A nanobody against a Sphingomonas response regulator

The starting design was a nanobody that sat with its CDR2 and CDR3 loops against a response regulator from Sphingomonas. All structures and outcomes here were computed rather than measured, so every effect on binding is a prediction.

Target sequence: MRNGYGNTILVVDDEERIRSIIGEHLDECGFKTVLACNGDDALLLVKKCPEIDLIITDVKMPGILNGFDFIESALASRPTLRTIIMSGFTDEAETRRHVAQRFLIKPFTMSYLENEVYGLLEIDS

Starting nanobody: QVQLVESGGGLVQAGGSLRLSCAVSGRTFSVKEMGWFRQAPGKEREFVAGIYLSLGRTYVADSAKGRFTISRDNAKNSVYLQMDSLKPEDTALYYCAARNDRVVDEPERPELFDYWGQGTQVTVSS

Backbone model:
Amino acid sequence: MRNGYGNTILVVDDEERIRSIIGEHLDECGFKTVLACNGDDALLLVKKCPEIDLIITDVKMPGILNGFDFIESALASRPTLRTIIMSGFTDEAETRRHVAQRFLIKPFTMSYLENEVYGLLEIDS
Amino acid sequence: QVQLVESGGGLVQAGGSLRLSCAVSGRTFSVKEMGWFRQAPGKEREFVAGIYLSLGRTYVADSAKGRFTISRDNAKNSVYLQMDSLKPEDTALYYCAARNDRVVDEPERPELFDYWGQGTQVTVSS
Repeated sequence: MRNGYGNTILVVDDEERIRSIIGEHLDECGFKTVLACNGDDALLLVKKCPEIDLIITDVKMPGILNGFDFIESALASRPTLRTIIMSGFTDEAETRRHVAQRFLIKPFTMSYLENEVYGLLEIDS
Repeated sequence: QVQLVESGGGLVQAGGSLRLSCAVSGRTFSVKEMGWFRQAPGKEREFVAGIYLSLGRTYVADSAKGRFTISRDNAKNSVYLQMDSLKPEDTALYYCAARNDRVVDEPERPELFDYWGQGTQVTVSS
């Protein structure tokens, strides 16, 4: 339907099943996807891969950086990144939802996520 | 429209096996994910197993791990639930469900499925 050619998306989630479903769906949309299972590795990828245009990250992940901390650090080095946070419904998520450009409460459909990605990347439908 | 028809239920002794089938008709190309749910008298409908049709990746509820297997036959537009080592607590009305969209997190929630069959009864006697 829509074509994501030319854009690279970093997907960060410690749950392999979720990471795989999102990655496969975005690949089907024509995006190049880069996957990470924690915020620390994700931050290294942001530094190593300037082609990353957009980040999709879970909040709750193992390691030092949670998803909010990861996004703040990534934006400090590259302020033009587009950002989406995926979260369960929690008090912390409510107080920090502004950290990313989009804040998605799980569960949600892949079509919903896809539309948010297209919106942030300004891709016509 | 997508229509789902379950079959294969019946009465079986504990320790026995049954294979449920779900025939899918209508706009079958639009279906992305299917699953099995069950509902015992007086209980809420609970997830049993699901499958991503394009990937073939499956997921099974903890109560059914090691005993139940979900599979597909895309040529026949059918999904199956092989139930082994059946227990009396498996007694329930079993429903096939389908949806046109993949779901991120909590894929087992019944409100996230678009189409439902009428159900097939499974009764496990001791």

Residues are numbered sequentially along each chain, not by an antibody scheme. CDR2 lay along a target helix, with binder Tyr52 against target Arg17 and Ile21, Leu55 against Glu24, and Arg57 reaching Glu16 and Ser20. CDR3 spanned that helix and the target segment from Lys106 to Ser111. There, binder Asp101 hydrogen-bonded to Thr109 and Ser111, while binder Arg102 and Val104 paired their backbones with Met110 and Phe108. Each candidate was compared with its parent, the best design up to that point.

D105M in CDR3 was predicted to destabilize the complex. Binder Asp105 had rested against target Ile18 and Lys106, close to the like charge of Glu15. Methionine removed the binder's charge but left no reliable binding pose, so the contacts offered no explanation.

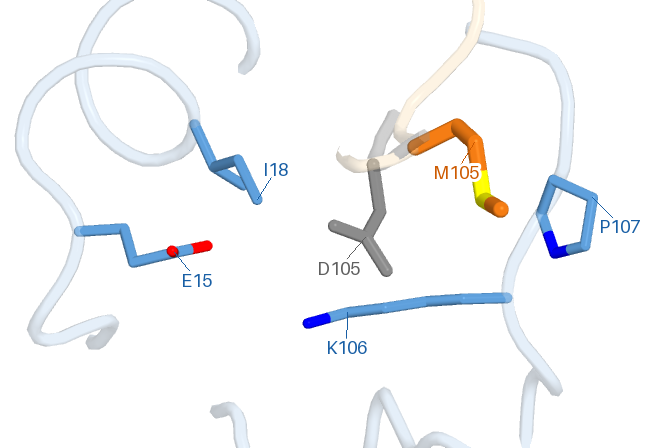
D105M is shown with the old side chain in gray, the new one in orange, and target Glu15, Ile18, Lys106 and Pro107 in blue. Each close-up shows one of several predicted models, with close polar atoms joined by dashes; the discussion ignores those that don't recur across predictions.

R57L in CDR2 was predicted to stabilize the complex and was carried forward. The binder gave up a salt bridge to target Glu16 and a hydrogen bond to Ser20 for leucine packing against Arg17. Nearby, binder Ser54 gained a hydrogen bond to target Glu24. A compact nonpolar side chain may have seated the loop better than a long, flexible arginine.

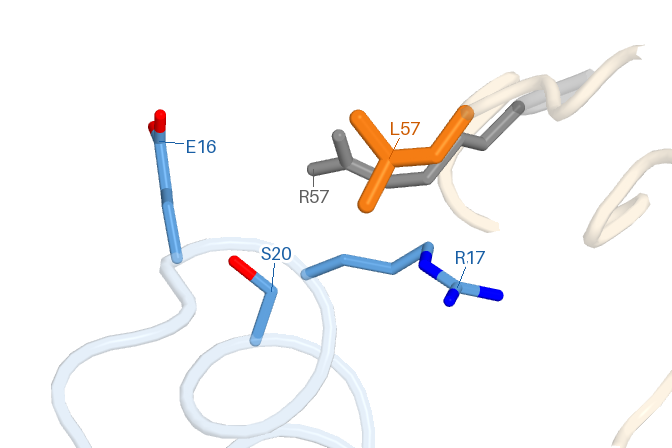
R57L is shown beside target Glu16, Arg17 and Ser20.

For D101L+V104F, the prediction was strong destabilization. Binder Asp101 had hydrogen-bonded to target Thr109 and Ser111, and binder Val104 had nestled among Ile18, Ile22, Phe108 and Met110. The candidate could not be placed with confidence. Leucine cannot make those side-chain hydrogen bonds, and phenylalanine may have been too bulky, but their effects were not separated.

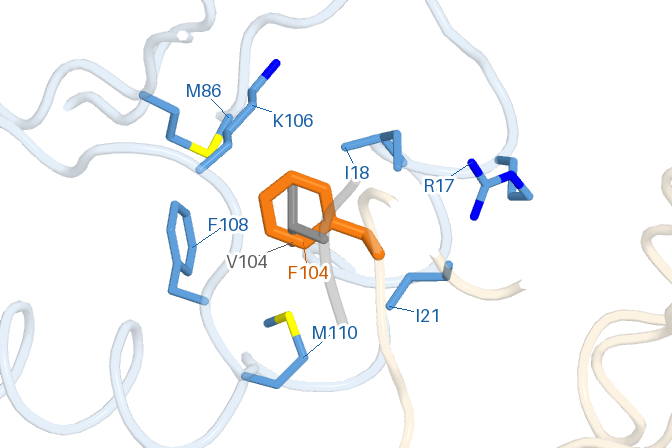
V104F is shown among target residues including Ile18, Ile21, Phe108 and Met110.

D101G on its own was predicted to destabilize the complex severely, again with no dependable pose. Glycine removed the carboxylate that had engaged target Thr109 and Ser111. Aspartate is well suited to accepting hydrogen bonds at the start of a helix, where Ser111 lay, so an anchor was probably lost, though added loop flexibility could also have contributed.

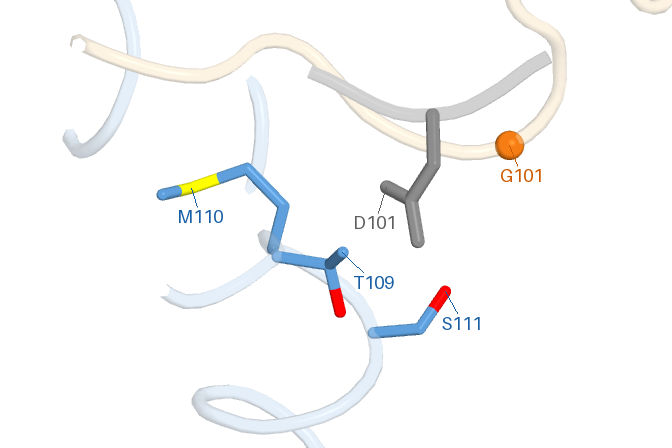
D101G is laid onto the parent's pose beside target Thr109, Met110 and Ser111.

R102Y+E106G stabilized the modeled complex and became the parent. Binder Arg102 had formed salt bridges with target Glu24 and Glu28 and a hydrogen bond with His25. Tyrosine instead lay against Ile21 and Met110, keeping the backbone bond to Met110. Binder Gly106 lost the glutamate's contact with target Pro107. The ring plausibly suited this nonpolar patch, although either mutation could have supplied the gain.

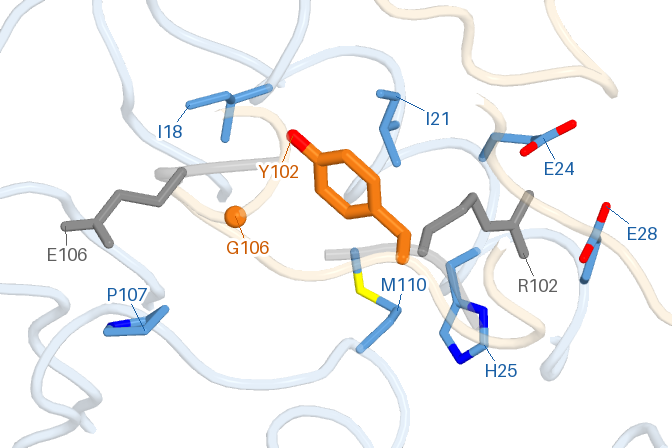
R102Y+E106G is shown with target residues including Ile21, Glu24, Glu28, Pro107 and Met110.

L55I+V103I was predicted to destabilize the complex. In CDR2, Ile55 kept target Ile21 and Glu24 but lost Ser20, and binder Tyr52 and Ser54 both lost hydrogen bonds to Glu24. In CDR3, residue 103 shifted from target Pro107 and Phe108 to Thr109. Branching closer to the backbone at position 55 may have disturbed the fit along the helix.

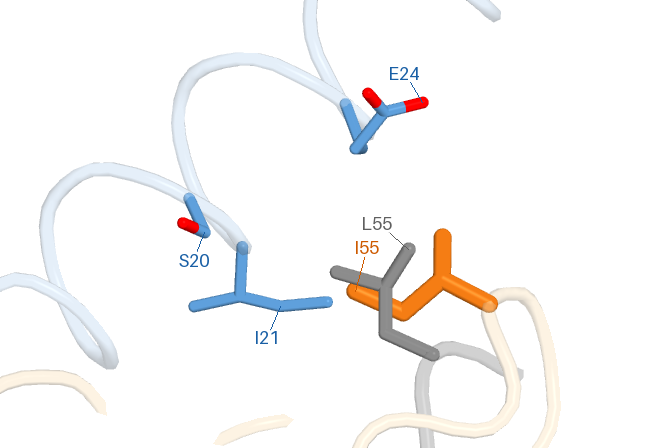
L55I is shown against target Ser20, Ile21 and Glu24.

D101H+V104L sharply destabilized the computed complex. In the parent, Asp101 had hydrogen-bonded to both the side chain and backbone of target Ser111, while Val104 touched target Lys106 and Phe108. No trustworthy pose emerged for the candidate. The result fit a need for aspartate at position 101, though the larger leucine may also have crowded the backbone pairing with Phe108.

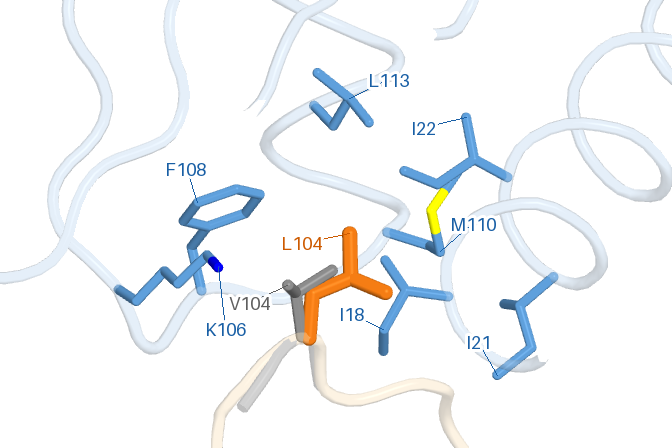
V104L is shown among target residues including Ile18, Ile22, Lys106, Phe108 and Met110.

M34V+L55I lowered the predicted stability of the complex. Binder residue 34, in CDR1, had no persistent target contact in either form, while Ile55 retained only target Glu24. Two setbacks sharing L55I cast suspicion on the isoleucine, though it was never tried alone.

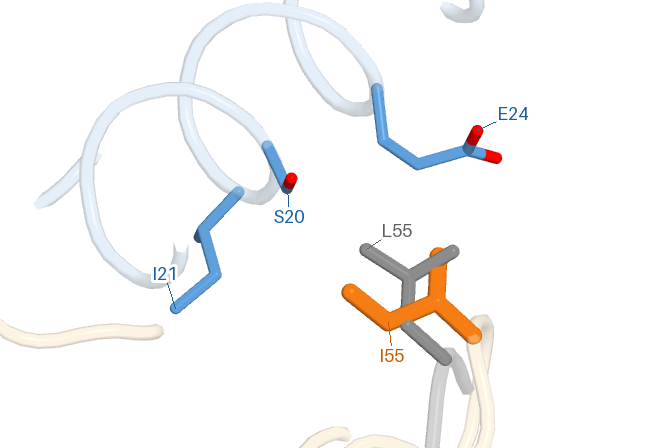
L55I in this candidate is shown with target Ser20, Ile21 and Glu24.

E33D in CDR1 was predicted to stabilize the complex and was kept. Neither glutamate nor aspartate touched the target consistently, though binder Tyr102 gained contact with target Ile18. The shorter side chain may have acted indirectly on the neighboring loops, but the contacts did not establish a cause.

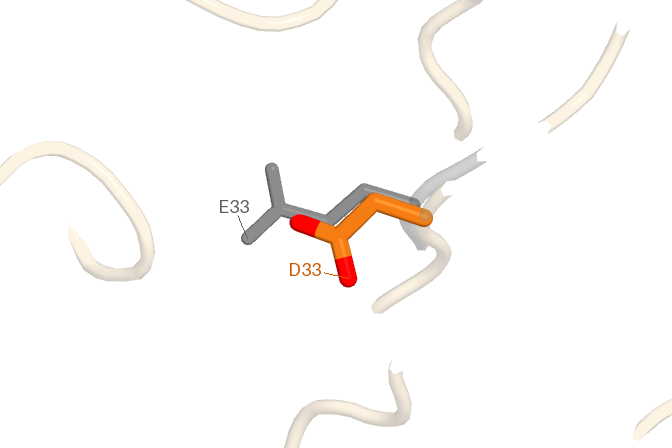
E33D is shown with no target residue near enough to draw.

With L55Y+L112Y, the complex was predicted to become more stable, and both mutations were retained. Binder Tyr55 reached farther along the target helix, lying against Glu24 and Glu28 and hydrogen-bonding to their backbones. Binder Tyr52 and Ser54 moved their hydrogen bonds from Glu24 to His25 and Glu28, respectively. In CDR3, Tyr112 met target Pro107 as leucine had. The new contacts suggested a benefit from the ring and hydroxyl at position 55, without isolating it.

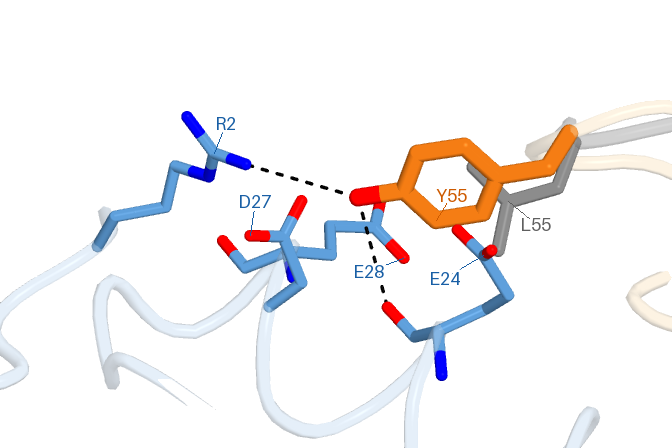
L55Y is shown near target Glu24, Asp27 and Glu28, with the old binder laid onto the new pose.

G106P in CDR3 brought a large predicted destabilization. In the parent, the backbone of Gly106 hydrogen-bonded to target Arg17, whereas proline merely grazed Pro107. Binder Tyr102 also lost its bond to Arg17, and binder Asp105 came near the like charge of target Glu15. Proline's constrained backbone probably prevented the loop shape that had engaged Arg17.

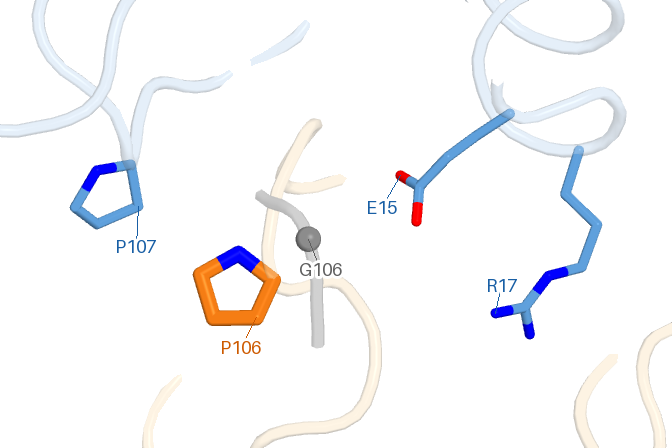
G106P is shown beside target Glu15, Arg17 and Pro107.

Y59V+Y102Q was predicted to destabilize the complex greatly. In CDR2, Val59 still touched target Arg17 but no longer reached Ile21. In CDR3, Gln102 kept its contacts with target Met110 but lost the hydrogen bond to Arg17 and the packing against Ile18 and Ile21. Removing both rings likely uncovered the nonpolar face of the helix, although the share of each mutation was unknown.

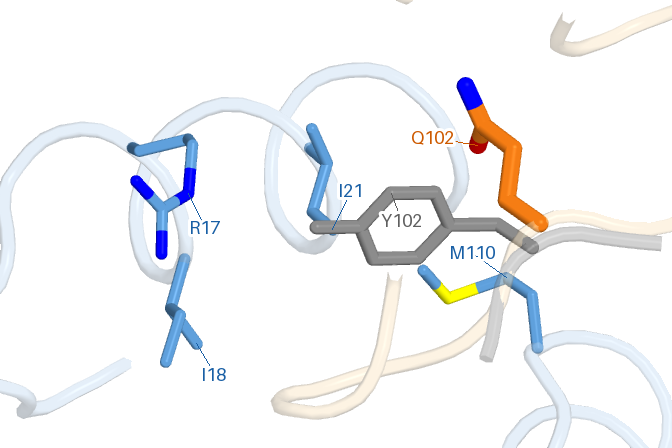
Y102Q is shown with target Arg17, Ile18, Ile21 and Met110.

Y102Q+D105E left the modeled complex far less stable. Of the tyrosine's contacts, binder Gln102 preserved only the backbone bond to target Met110. Binder Glu105 gained a salt bridge with target Lys106, but it approached the negative Glu15 and lost the backbone bond that Asp105 had made to Arg17. Both candidates containing Y102Q fared poorly, which pointed to the missing ring, though each carried a second mutation.

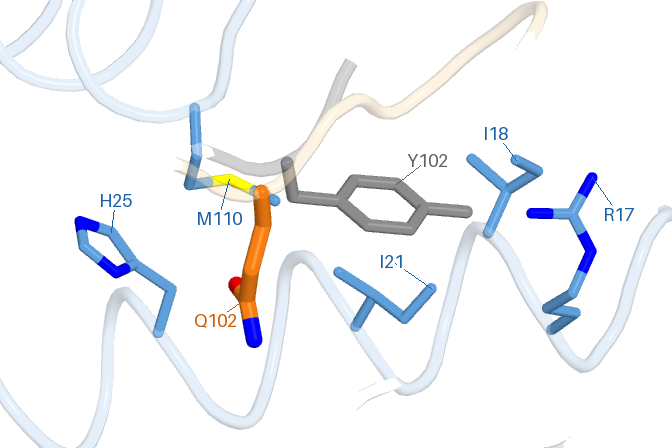
Y102Q in this candidate is shown with target Arg17, Ile18, Ile21, His25 and Met110.

For V103L+E108W in CDR3, a steep loss of stability was predicted. Binder Val103 had only brushed target Pro107, Phe108 and Thr109, while binder Glu108 had formed a salt bridge with target Arg17. The candidate's placement was too uncertain to read new contacts from. Tryptophan cannot make that salt bridge, which may explain the loss, but extra bulk at either position could also have mattered.

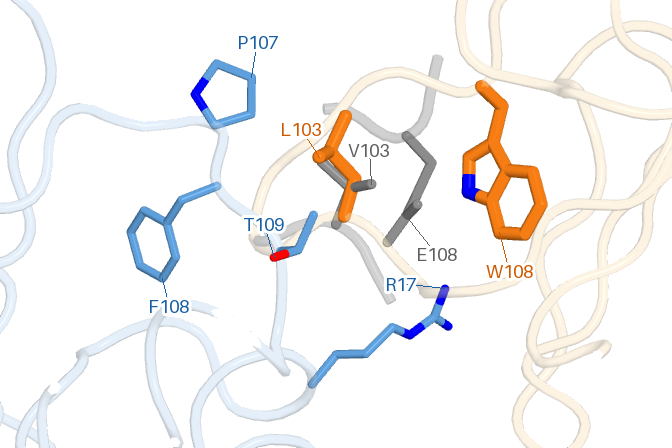
V103L+E108W is shown near target Arg17, Pro107, Phe108 and Thr109.

Y59F+Y102W was predicted to destabilize the complex. Binder Phe59 kept target Arg17 but lost Ile21. Binder Trp102 held on to Ile18, Ile21 and Met110 and added Ile22, yet gave up the hydrogen bond to Arg17. Binder Tyr52 and Ser54 also lost their bonds to His25 and Glu28. The setback was smaller than with Y59V+Y102Q, suggesting that other aromatic rings could supply part of what the two tyrosines did.

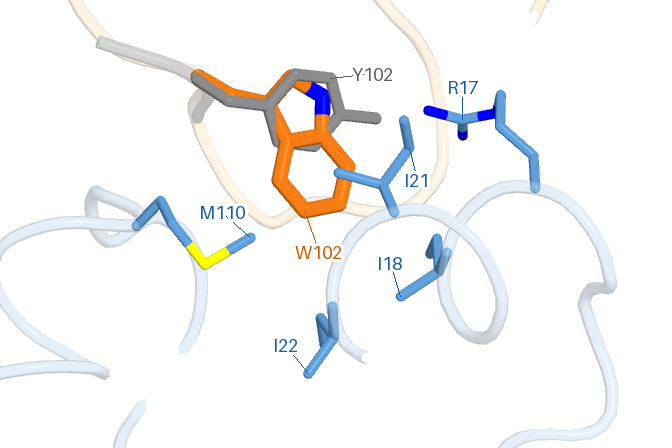
Y102W is shown among target Arg17, Ile18, Ile21, Ile22 and Met110.

Y55L+L57K in CDR2 heavily destabilized the predicted complex. Binder Leu55 returned to target Ser20, Ile21 and Glu24, losing the tyrosine's hydrogen bonds to the helix backbone. Binder Lys57 exchanged leucine's packing against those same three residues for contact with Arg17 and a salt bridge with Glu16. This resembled the starting arrangement and again suggested that a bridge to Glu16 was worth less than a close fit along the helix, though the two mutations were not separated.

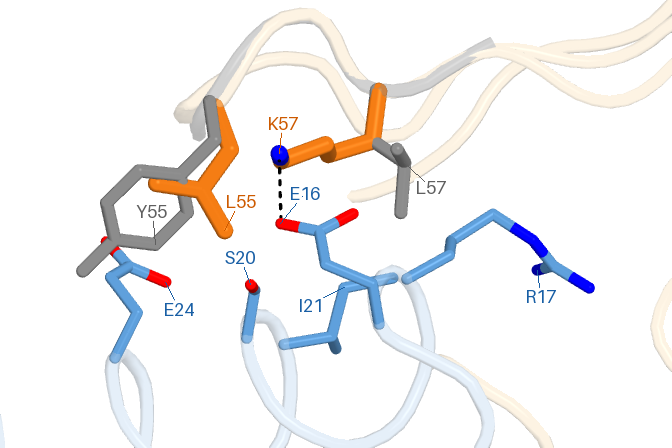
Y55L+L57K is shown with target Glu16, Arg17, Ser20, Ile21 and Glu24, with the old binder laid onto the new pose.

The best design overall carried E33D+L55Y+R57L+R102Y+E106G+L112Y. It was predicted to form a far more stable complex than the starting nanobody, and its interface was modeled with confidence.

Final nanobody: QVQLVESGGGLVQAGGSLRLSCAVSGRTFSVKDMGWFRQAPGKEREFVAGIYLSYGLTYVADSAKGRFTISRDNAKNSVYLQMDSLKPEDTALYYCAARNDYVVDGPERPEYFDYWGQGTQVTVSS

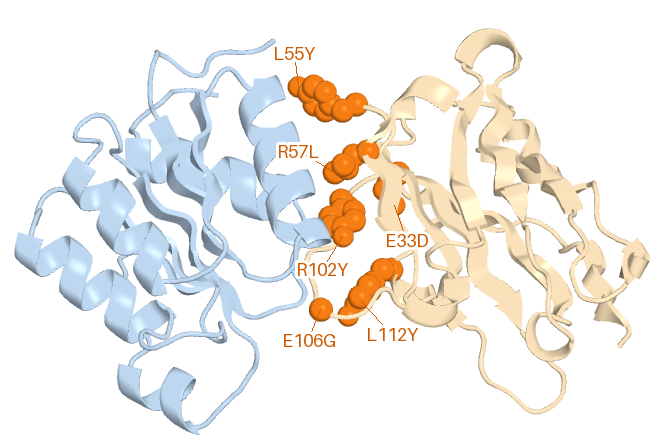
The whole final complex is shown with the target in pale blue, the binder in pale orange, and the side chains that differ from the start as orange spheres.

The predictions favored a binder that covered target Ile18, Ile21 and Met110 and surrounded that nonpolar patch with hydrogen bonds. In CDR3, this meant aspartate at 101 for target Ser111, tyrosine at 102 over the patch, and a compact valine at 104, with the backbones of the latter two paired to target Met110 and Phe108. Target Arg17 was held by binder Tyr102, the backbones of Asp105 and Gly106, and the negative charge of Glu108. In CDR2, the preference was for leucine at 57 and tyrosines at 52, 55 and 59 along the helix, with Ser54 bonding to target Glu28. Aspartate at binder position 33 helped without a direct contact, while the contribution of Tyr112 remained unresolved.

The predictions argued most directly against losing binder Asp101, and against methionine at 105, proline at 106 or a long positive side chain at 57. Paired mutations also counted, less conclusively, against isoleucine at 55, larger side chains at 103 or 104, and replacing Tyr59, Tyr102 or Glu108. A salt bridge alone was a poor guide here, since designs that traded bridges to the helix's glutamates for closer packing were predicted to bind better.